Researcher: The target is a bacterial DUF1499 domain-containing protein, with the sequence: MKSYAAILFTFLYAVVFSNCTGTRPTNIGIREGRLADCPSTPNCVASHLSPNDTEHFIQALTYPGSAQDARTKLVGVIQSLPRTNIVTNKEDYIYAEFTSFTFRFVDDVEFYFPAGTKNIQVRSASRLGRSDFGVNRNRIEKIRGLFSN

The starting minibinder is: MDEIEKRYLKIYKEAKEILKDKSLENQPKKVTELFKLKEKYKDIDFDKYVGQAHSLLIGIDIAAEGMLENGISEKEVKKIIKIAKKAAKKAQ

In silico complex, binder last:
């Protein structure tokens, strides 16, 4: 049987080792046919923004064939990457959380498949911090490489 | 540009230079240098600078990911990070 001391130690240990997960933002999802804009901080990329917004703009993904096949492949790509959690997986929308190794920062990554296109609109954004040193952009480019081969 | 933004840009530039080197032998050094940079700025009003402090920790996890991608075990990466944190505090 486990003692109260062991239970209290486990609970206290978890509380002392805080992490930087933050709170899931309320702007996750599709509204009026698009993903949310980026905030002013340089820790967000999105494909629906102006290419002149070089800090936040990133190219959409593209795919051949059906959106369903592309979505299935993209889910496989996401699941091949470390510390991922697919929160939503719909016919036209995927939402995943990516968690960092030590401090458990969470980036929210969304993929939208507009009907009638061969493009996947993307948004990758950190919950906390100002600069991500290119993590969100590099993540999307890594996914693009894996997805396109 | 206000004083907070100037401090952010300075911290960002220093961290970016530290993160530039992708060689395996320098990944633990990068973690130590990023912790030193965090300690250098710890006495600033963190209510105004919480985002900058978080960005430095993000930088440390970029270096940690670099070590993992180069085959260093999760156990050893955690050990390297603990040692680097202690070393940076003693250097202050």
């Amino acid at each position: 049987m486990k003692s109260y001391a062991a239970i209290l130690f486990t609970f206290l240990y978890a509380v002392v080792f805080s992490n930087c997960t933050g709170t899931r933002p309320t702007n996750i999802g599709i509204r009026e046919g698009r993903l949310a804009d980026c905030p002013s901080t340089p820790n967000c990329v999105a494909s629906h923004l102006s290419p002149n917004d070089t800090e936040h703009f990133i190219q959409a993904l593209t795919y051949p064939g059906s959106a369903q096949d592309a979505r299935t492949k993209l889910v496989g790509v996401i699941q091949s990457l470390p510390r991922t959690n697919i929160v939503t997986n719909k016919e036209d929308y995927i939402y995943a959380e990516f968690t960092s190794f030590t401090f458990r920062f969470v980036d929210d990554v969304e993929f939208y498949f507009p009907a009638g296109t061969k493009n996947i609109q993307v948004r990758s954004a950190s919950r906390l911090g100002r600069s991500d040193f290119g993590v969100n952009r590099n993540r999307i480019e890594k996914i693009r490489g894996l997805f396109s081969n | 540009m206000d004083e907070i933004e100037k401090r952010y840009l300075k911290i960002y530039k220093e961290a970016k230079e530290i993160l530039k080197d992708k060689s395996l032998e320098n990944q633990p050094k990068k973690v130590t240098e990023l912790f030193k940079l965090k300690e250098k700025y710890k006495d600033i009003d963190f209510d105004k600078y919480v985002g900058q402090a978080h960005s430095l920790l993000i930088g440390i996890d970029i270096a940690a990911e670099g070590m993992l991608e180069n085959g260093i075990s999760e156990k050893e990466v955690k050990k390297i990070i603990k040692i680097a944190k202690k070393a940076a505090k003693k250097a202050q």

Modeller: All structures and binding effects here come from computation, not measurement.

Researcher: The starting binder is our template. In its first helix, Y8 touches target R130 and S131, hydrogen-bonding to the latter's backbone, and L19 touches target F133. Does Y8Q+L19K reduce binding?

Modeller: Yes, predicted binding falls. K19 still touches F133 and hydrogen-bonds to its backbone, but Q8 finds no steady partner. Losing nonpolar surface at either position could be the cost.

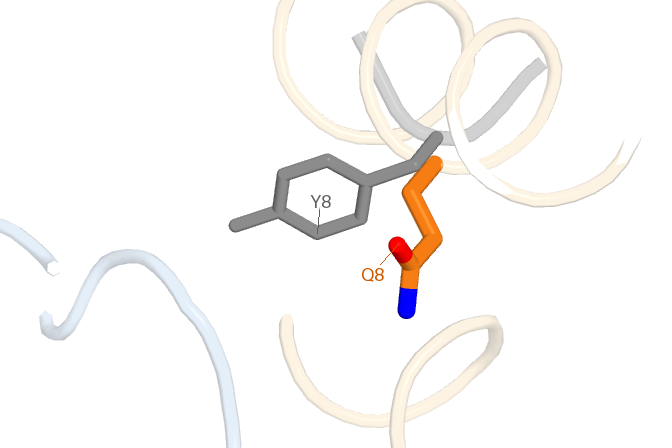
Y8Q, with no target residue near enough to draw; close-ups show old side chains gray, new ones orange and target residues blue. Dashes in these pictures mark polar contacts in a single prediction; the text counts only contacts that most of the models share.

Researcher: L68 in helix 3 rests on target F101, and I81 in helix 4 on target T102. Predict the outcome of L68Y+I81Q on complex formation.

Modeller: It is predicted to be strongly disfavoured. No reliable pose emerges, so I can only suggest that this target loop prefers aliphatic neighbours to more polar ones.

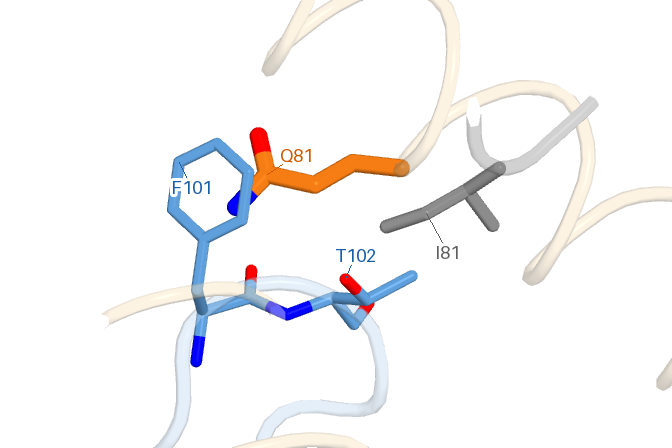
I81Q beside target F101 and T102.

Researcher: H54 in helix 3 touches target F105 and L128, and L68 meets target F101. Would one anticipate H54Y+L68V to bind less well than the template?

Modeller: Yes, much weaker binding is anticipated. Y54 adds target F11, C20 and G129, and V68 keeps F101. However, binder Y8 and S55 lose backbone hydrogen bonds to target S131 and R130, respectively. The larger ring may unsettle that loop.

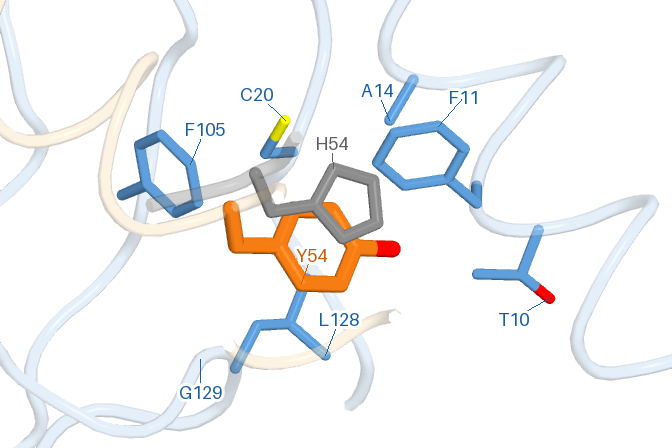
H54Y among target F11, C20, F105, L128 and G129.

Researcher: Also in helix 3, S55 hydrogen-bonds to the backbone of target R130 and S131 and touches F133, while A64 grazes target F101 and T102. Classify S55M+A64F as affinity-enhancing, affinity-reducing or neutral.

Modeller: Affinity-reducing, by prediction. M55 keeps F133 but has no hydroxyl for those bonds, and F64 makes scarcely any contact to compensate.

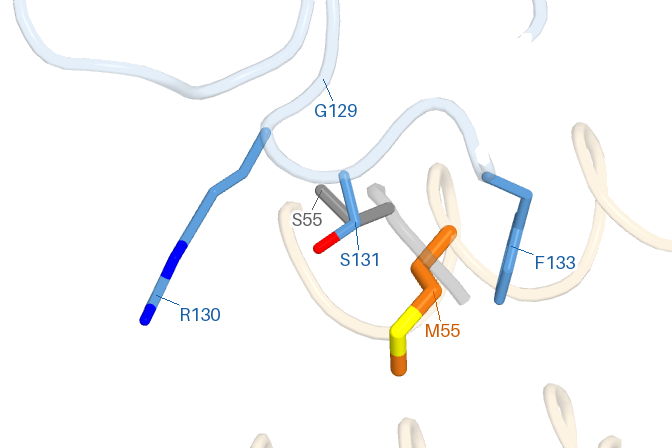
S55M near target R130, S131 and F133.

Researcher: D61 in helix 3 hydrogen-bonds to target S100 and T102 and to the backbone of T102 and F103. I81 touches target T102. Does D61T+I81G reduce binding?

Modeller: Yes, the predicted loss is large, with no dependable pose. Threonine probably cannot replace a carboxylate that accepts several hydrogen bonds, though glycine also removes packing and may loosen helix 4.

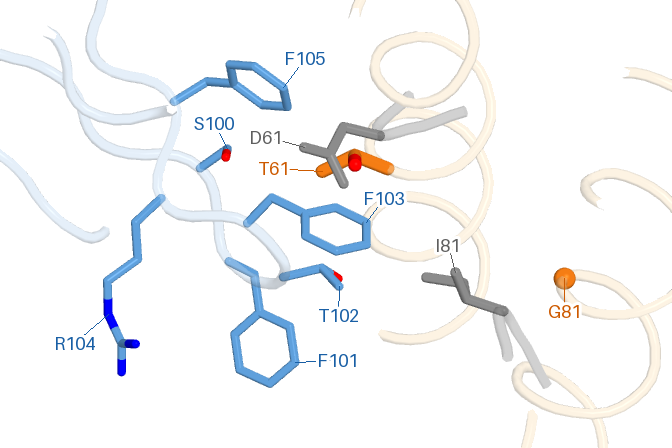
D61T+I81G beside target residues S100 to F105.

Researcher: L19 touches target F133, and L57 in helix 3 lies against target F103 and F105. What does L19Y+L57F do to complex formation?

Modeller: It is predicted to be strongly disfavoured. F57 keeps both partners, but Y19 only skims F133, and binder S55 loses its bonds to the target backbone. The rings may be too bulky to let the binder seat closely.

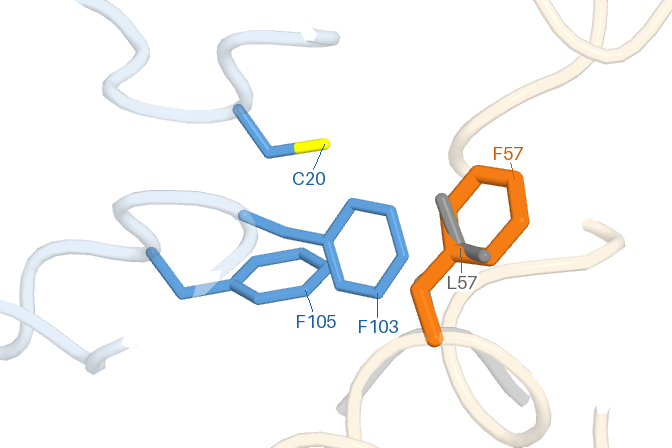
L57F with target C20, F103 and F105.

Researcher: Y12 in helix 1 touches target S131 and F133, and F35 in helix 2 brushes target F103. Would one anticipate Y12E+F35Y to bind less well?

Modeller: No, one would anticipate better binding, and this becomes the template. E12 keeps only S131, Y35 remains peripheral, and binder Y8 loses its R130 contact and S131 bond. Those contacts don't explain the gain, although a negative charge near target R130 could help.

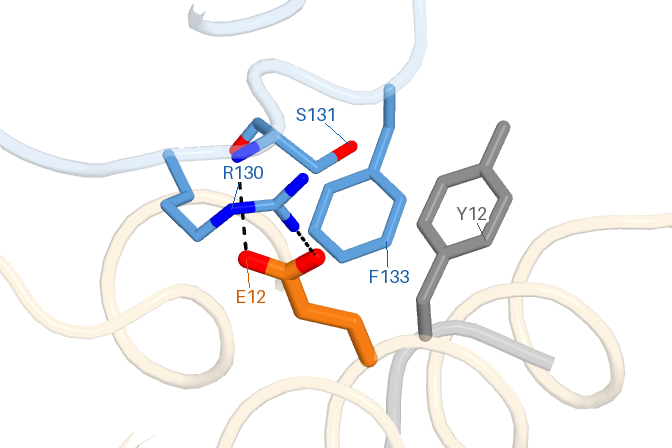
Y12E near target R130, S131 and F133.

Researcher: Classify L19K+L57Q, replacing the leucines against target F133 and against target F103 and F105.

Modeller: Predicted to be affinity-reducing. Both keep their partners, and Q57 also reaches target F17. Polar side chains are probably poorer company for these aromatic rings than leucine is.

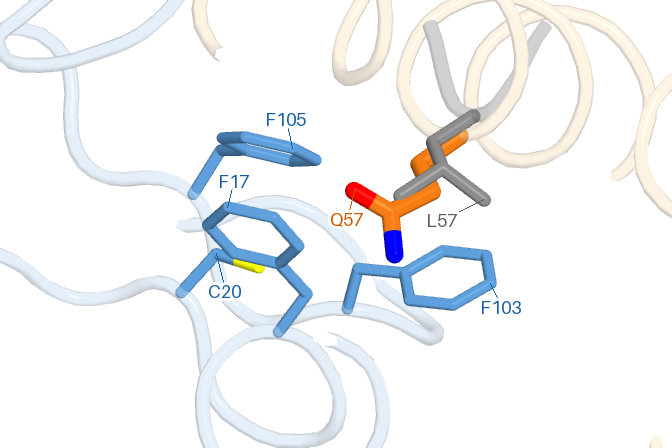
L57Q among target F17, C20, F103 and F105.

Researcher: In this template, E12 touches target S131 and S55 touches target F133. Does E12Y+S55A reduce binding?

Modeller: No, predicted binding holds about level, and the template stays. Y12 regains F133, A55 keeps it, and binder E5 forms a salt bridge with target R130. Unless the swaps offset each other, position 12 is tolerant and position 55 can manage with a small side chain lacking a hydroxyl.

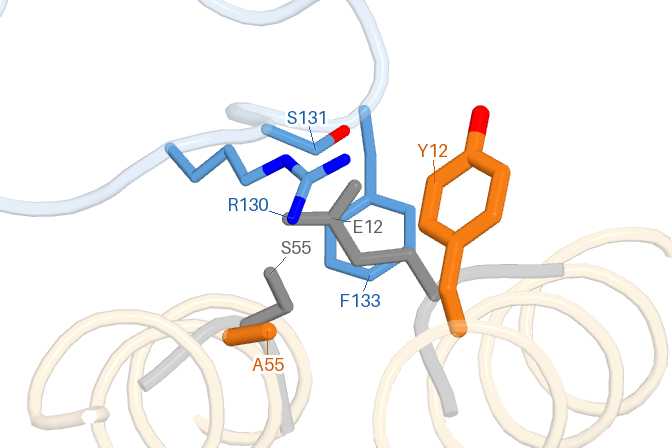
E12Y+S55A with target R130, S131 and F133.

Researcher: A15 in helix 1 touches target F133, and E65 in helix 3 forms a salt bridge with target R83. Predict the outcome of A15I+E65D.

Modeller: Complex formation is predicted to be strongly disfavoured. D65 keeps the bridge, but the pose shifts, and both I15 and binder L19 lose F133. Isoleucine's branching near the backbone may fit badly, or the shorter acid may pull the binder out of position.

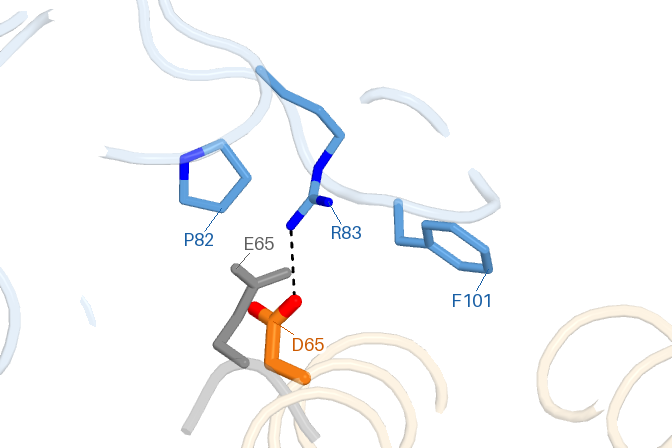
E65D near target P82, R83 and F101.

Researcher: L19 meets target F133, and D61 bonds to the target's S100 to F103 stretch. Would one anticipate weaker binding from L19F+D61I?

Modeller: Yes, far weaker binding is anticipated, and no trustworthy pose appears. Isoleucine cannot make aspartate's hydrogen bonds, which seems the likeliest cause, though F19 may contribute.

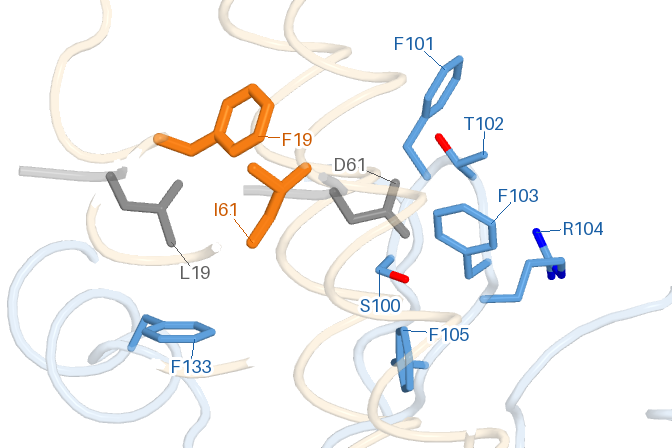
L19F+D61I with target S100 to F105 and F133.

Researcher: E65 pairs with target R83, and I81 touches target T102. How would you classify E65V+I81L?

Modeller: As affinity-reducing in the prediction. L81 keeps T102, while V65 makes only glancing contact with target R83 and F101. The lost salt bridge is the likely cost.

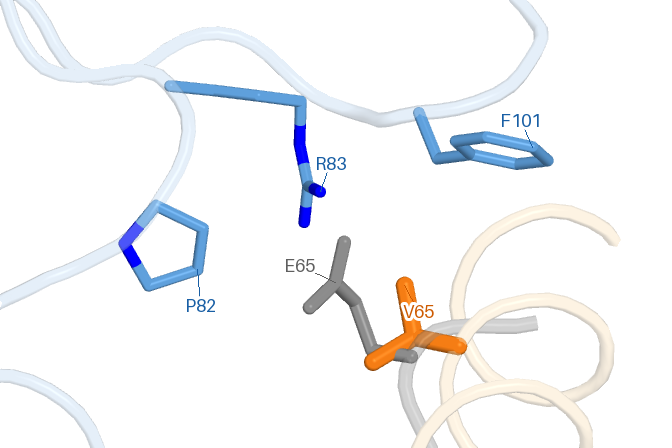
E65V beside target P82, R83 and F101.

Researcher: L57 touches target F103 and F105, and I62, on the same helix, touches target F133 and V135. Does L57W+I62Y reduce binding?

Modeller: Yes, it is predicted to. Both keep their partners and W57 adds target C20, but binder S55 loses F133 and binder I58 trades target D132 for F133. The extra bulk seems to disturb neighbouring packing.

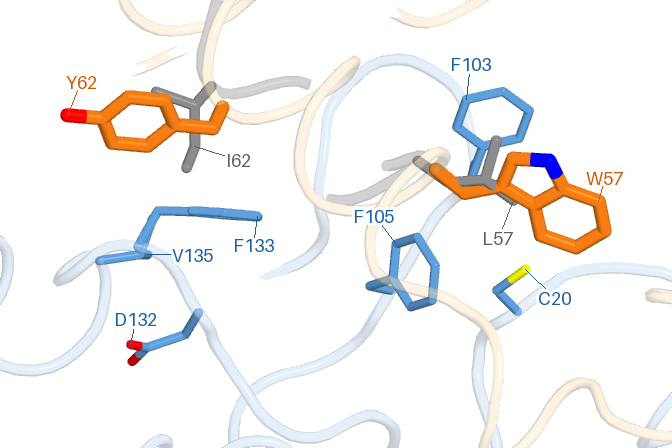
L57W+I62Y among target C20, F103, F105, F133 and V135.

Researcher: I62 spans target F133 and V135, and L68 rests on target F101. Predict how I62V+L68Y affects complex formation.

Modeller: It is predicted to be disfavoured. The shorter V62 no longer reaches V135. Y68 adds target P82, but binder I81 loses target T102. Both original side chains may already be the size their sites prefer.

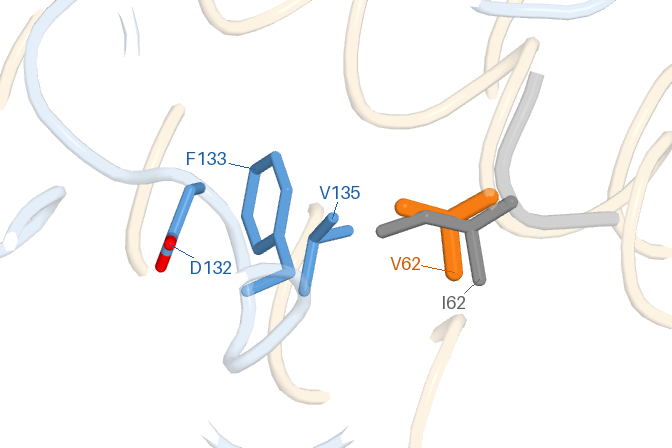
I62V near target D132, F133 and V135.

Researcher: In helix 1, L9 has no steady target contact and A15 touches target F133. Would one anticipate L9Y+A15F to bind less well?

Modeller: No, better binding is anticipated, so both swaps join the template. F15 lies against F133, while Y9 stays off the target. Binder S55 moves from F133 to target S131, and binder D61 packs against target F103 in place of F101. A flat ring plausibly covers F133 better than alanine or isoleucine does, though Y9 could help indirectly.

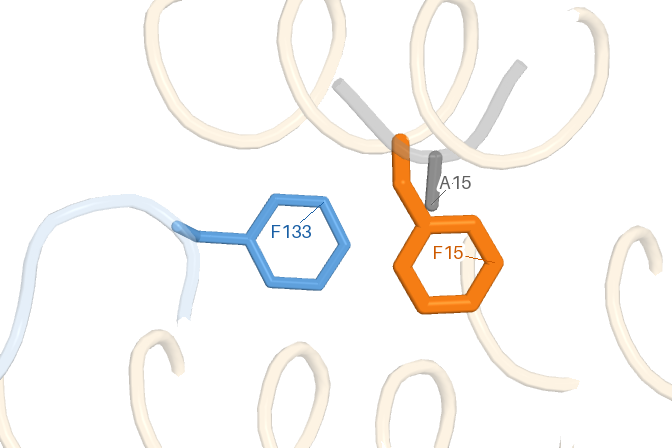
A15F with target F133.

Researcher: H54 touches target F105 and L128, and S55 bonds to the backbone of target R130 and S131. Classify H54Q+S55M.

Modeller: Predicted to be strongly affinity-reducing. Q54 leaves both partners for a backbone bond to target G129. M55 touches F133 but drops serine's bonds, and the backbone bond between binder G51 and target R130 goes too. Methionine may be too long for this close approach.

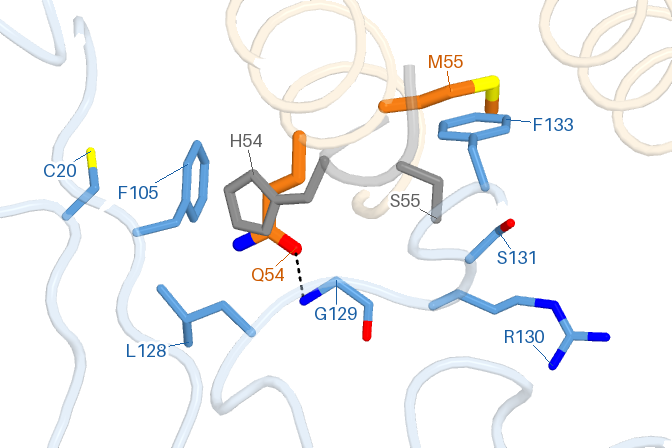
H54Q+S55M with target F105 and L128 to S131.

Researcher: Does S55M+L57Q reduce binding, given that S55 bonds to target R130 and S131, and L57 touches target F103 and F105?

Modeller: Yes, predicted binding drops. Q57 keeps both partners, but M55 again turns to F133, and the bonds from binder positions 51 and 55 vanish. That fits crowding at 55, perhaps compounded by polarity at 57.

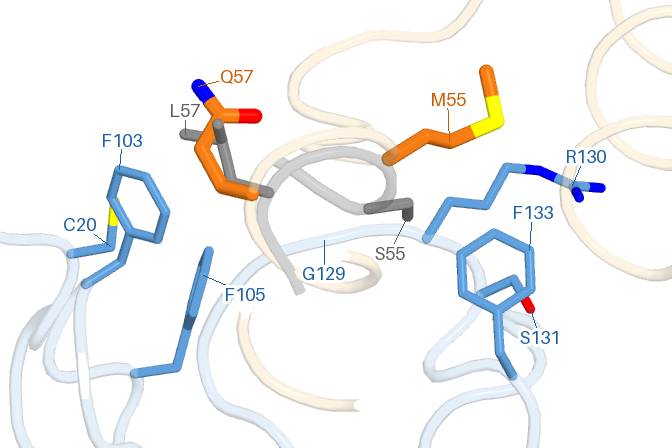
S55M+L57Q with target F103, F105, R130, S131 and F133.

Researcher: L19 touches target F133, and E74 in helix 4 touches target F101. Predict the outcome of L19Y+E74K.

Modeller: Complex formation is predicted to be strongly disfavoured. K74 keeps F101, but Y19 loses steady contact, and binder I58 loses target D132. Tyrosine again seems to fit poorly at 19, and the reversed charge may be unwelcome near target R83.

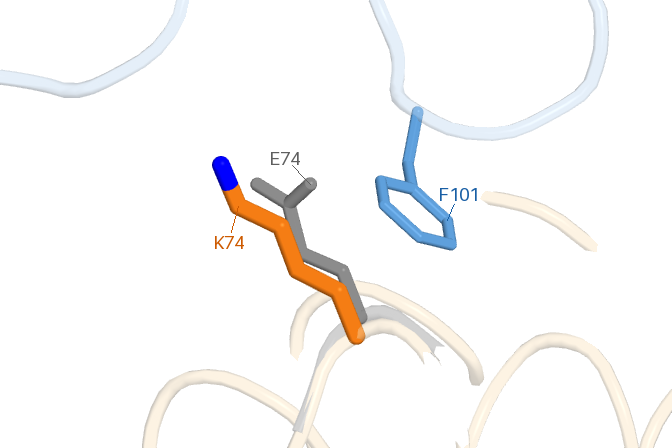
E74K beside target F101.

Researcher: Which design comes out best overall?

Modeller: The one carrying L9Y+Y12E+A15F+F35Y, predicted to bind far better than the start. Its sequence is: MDEIEKRYYKIEKEFKEILKDKSLENQPKKVTELYKLKEKYKDIDFDKYVGQAHSLLIGIDIAAEGMLENGISEKEVKKIIKIAKKAAKKAQ

Its modelled interface is confident. In this final structure, binder E12 forms a salt bridge with target R130, and binder E12, F15, K16 and L19 surround target F133.

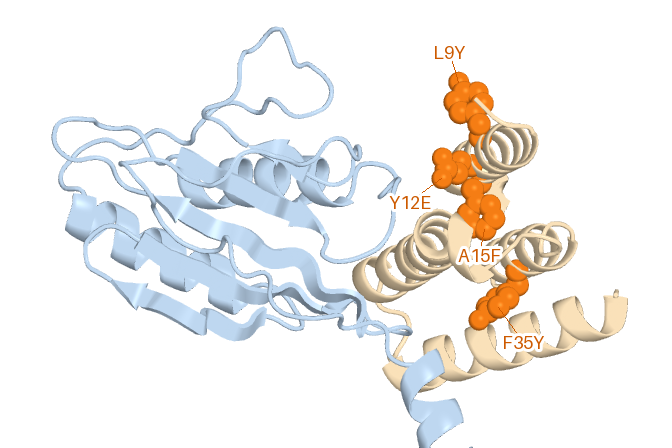
The final complex, target pale blue and binder pale orange, with side chains changed from the start as orange spheres.

Researcher: What does this target want from a binder?

Modeller: The predictions favour an interface carried by helix 3, although paired swaps leave individual contributions uncertain. Keep D61 for its hydrogen bonds to the target's S100 to F103 stretch, and acidic E65 and E69 opposite target R83 and K142. Keep position 55 small, so the binder can approach the backbone of target R130 and S131, and retain H54 against target F105 and L128.

The target's exposed phenylalanines favour closely fitted nonpolar partners: L57 and I58 against F105, I62 against F133 and V135, L68 against F101, and F15 with L19 over F133.

The predictions argue against designs that remove the acids at 61 or 65, reverse the charge at 74, put methionine at 55, or place aromatic or polar side chains at 19 and 57. Extra contacts from a larger side chain often come at the expense of its neighbours' fit.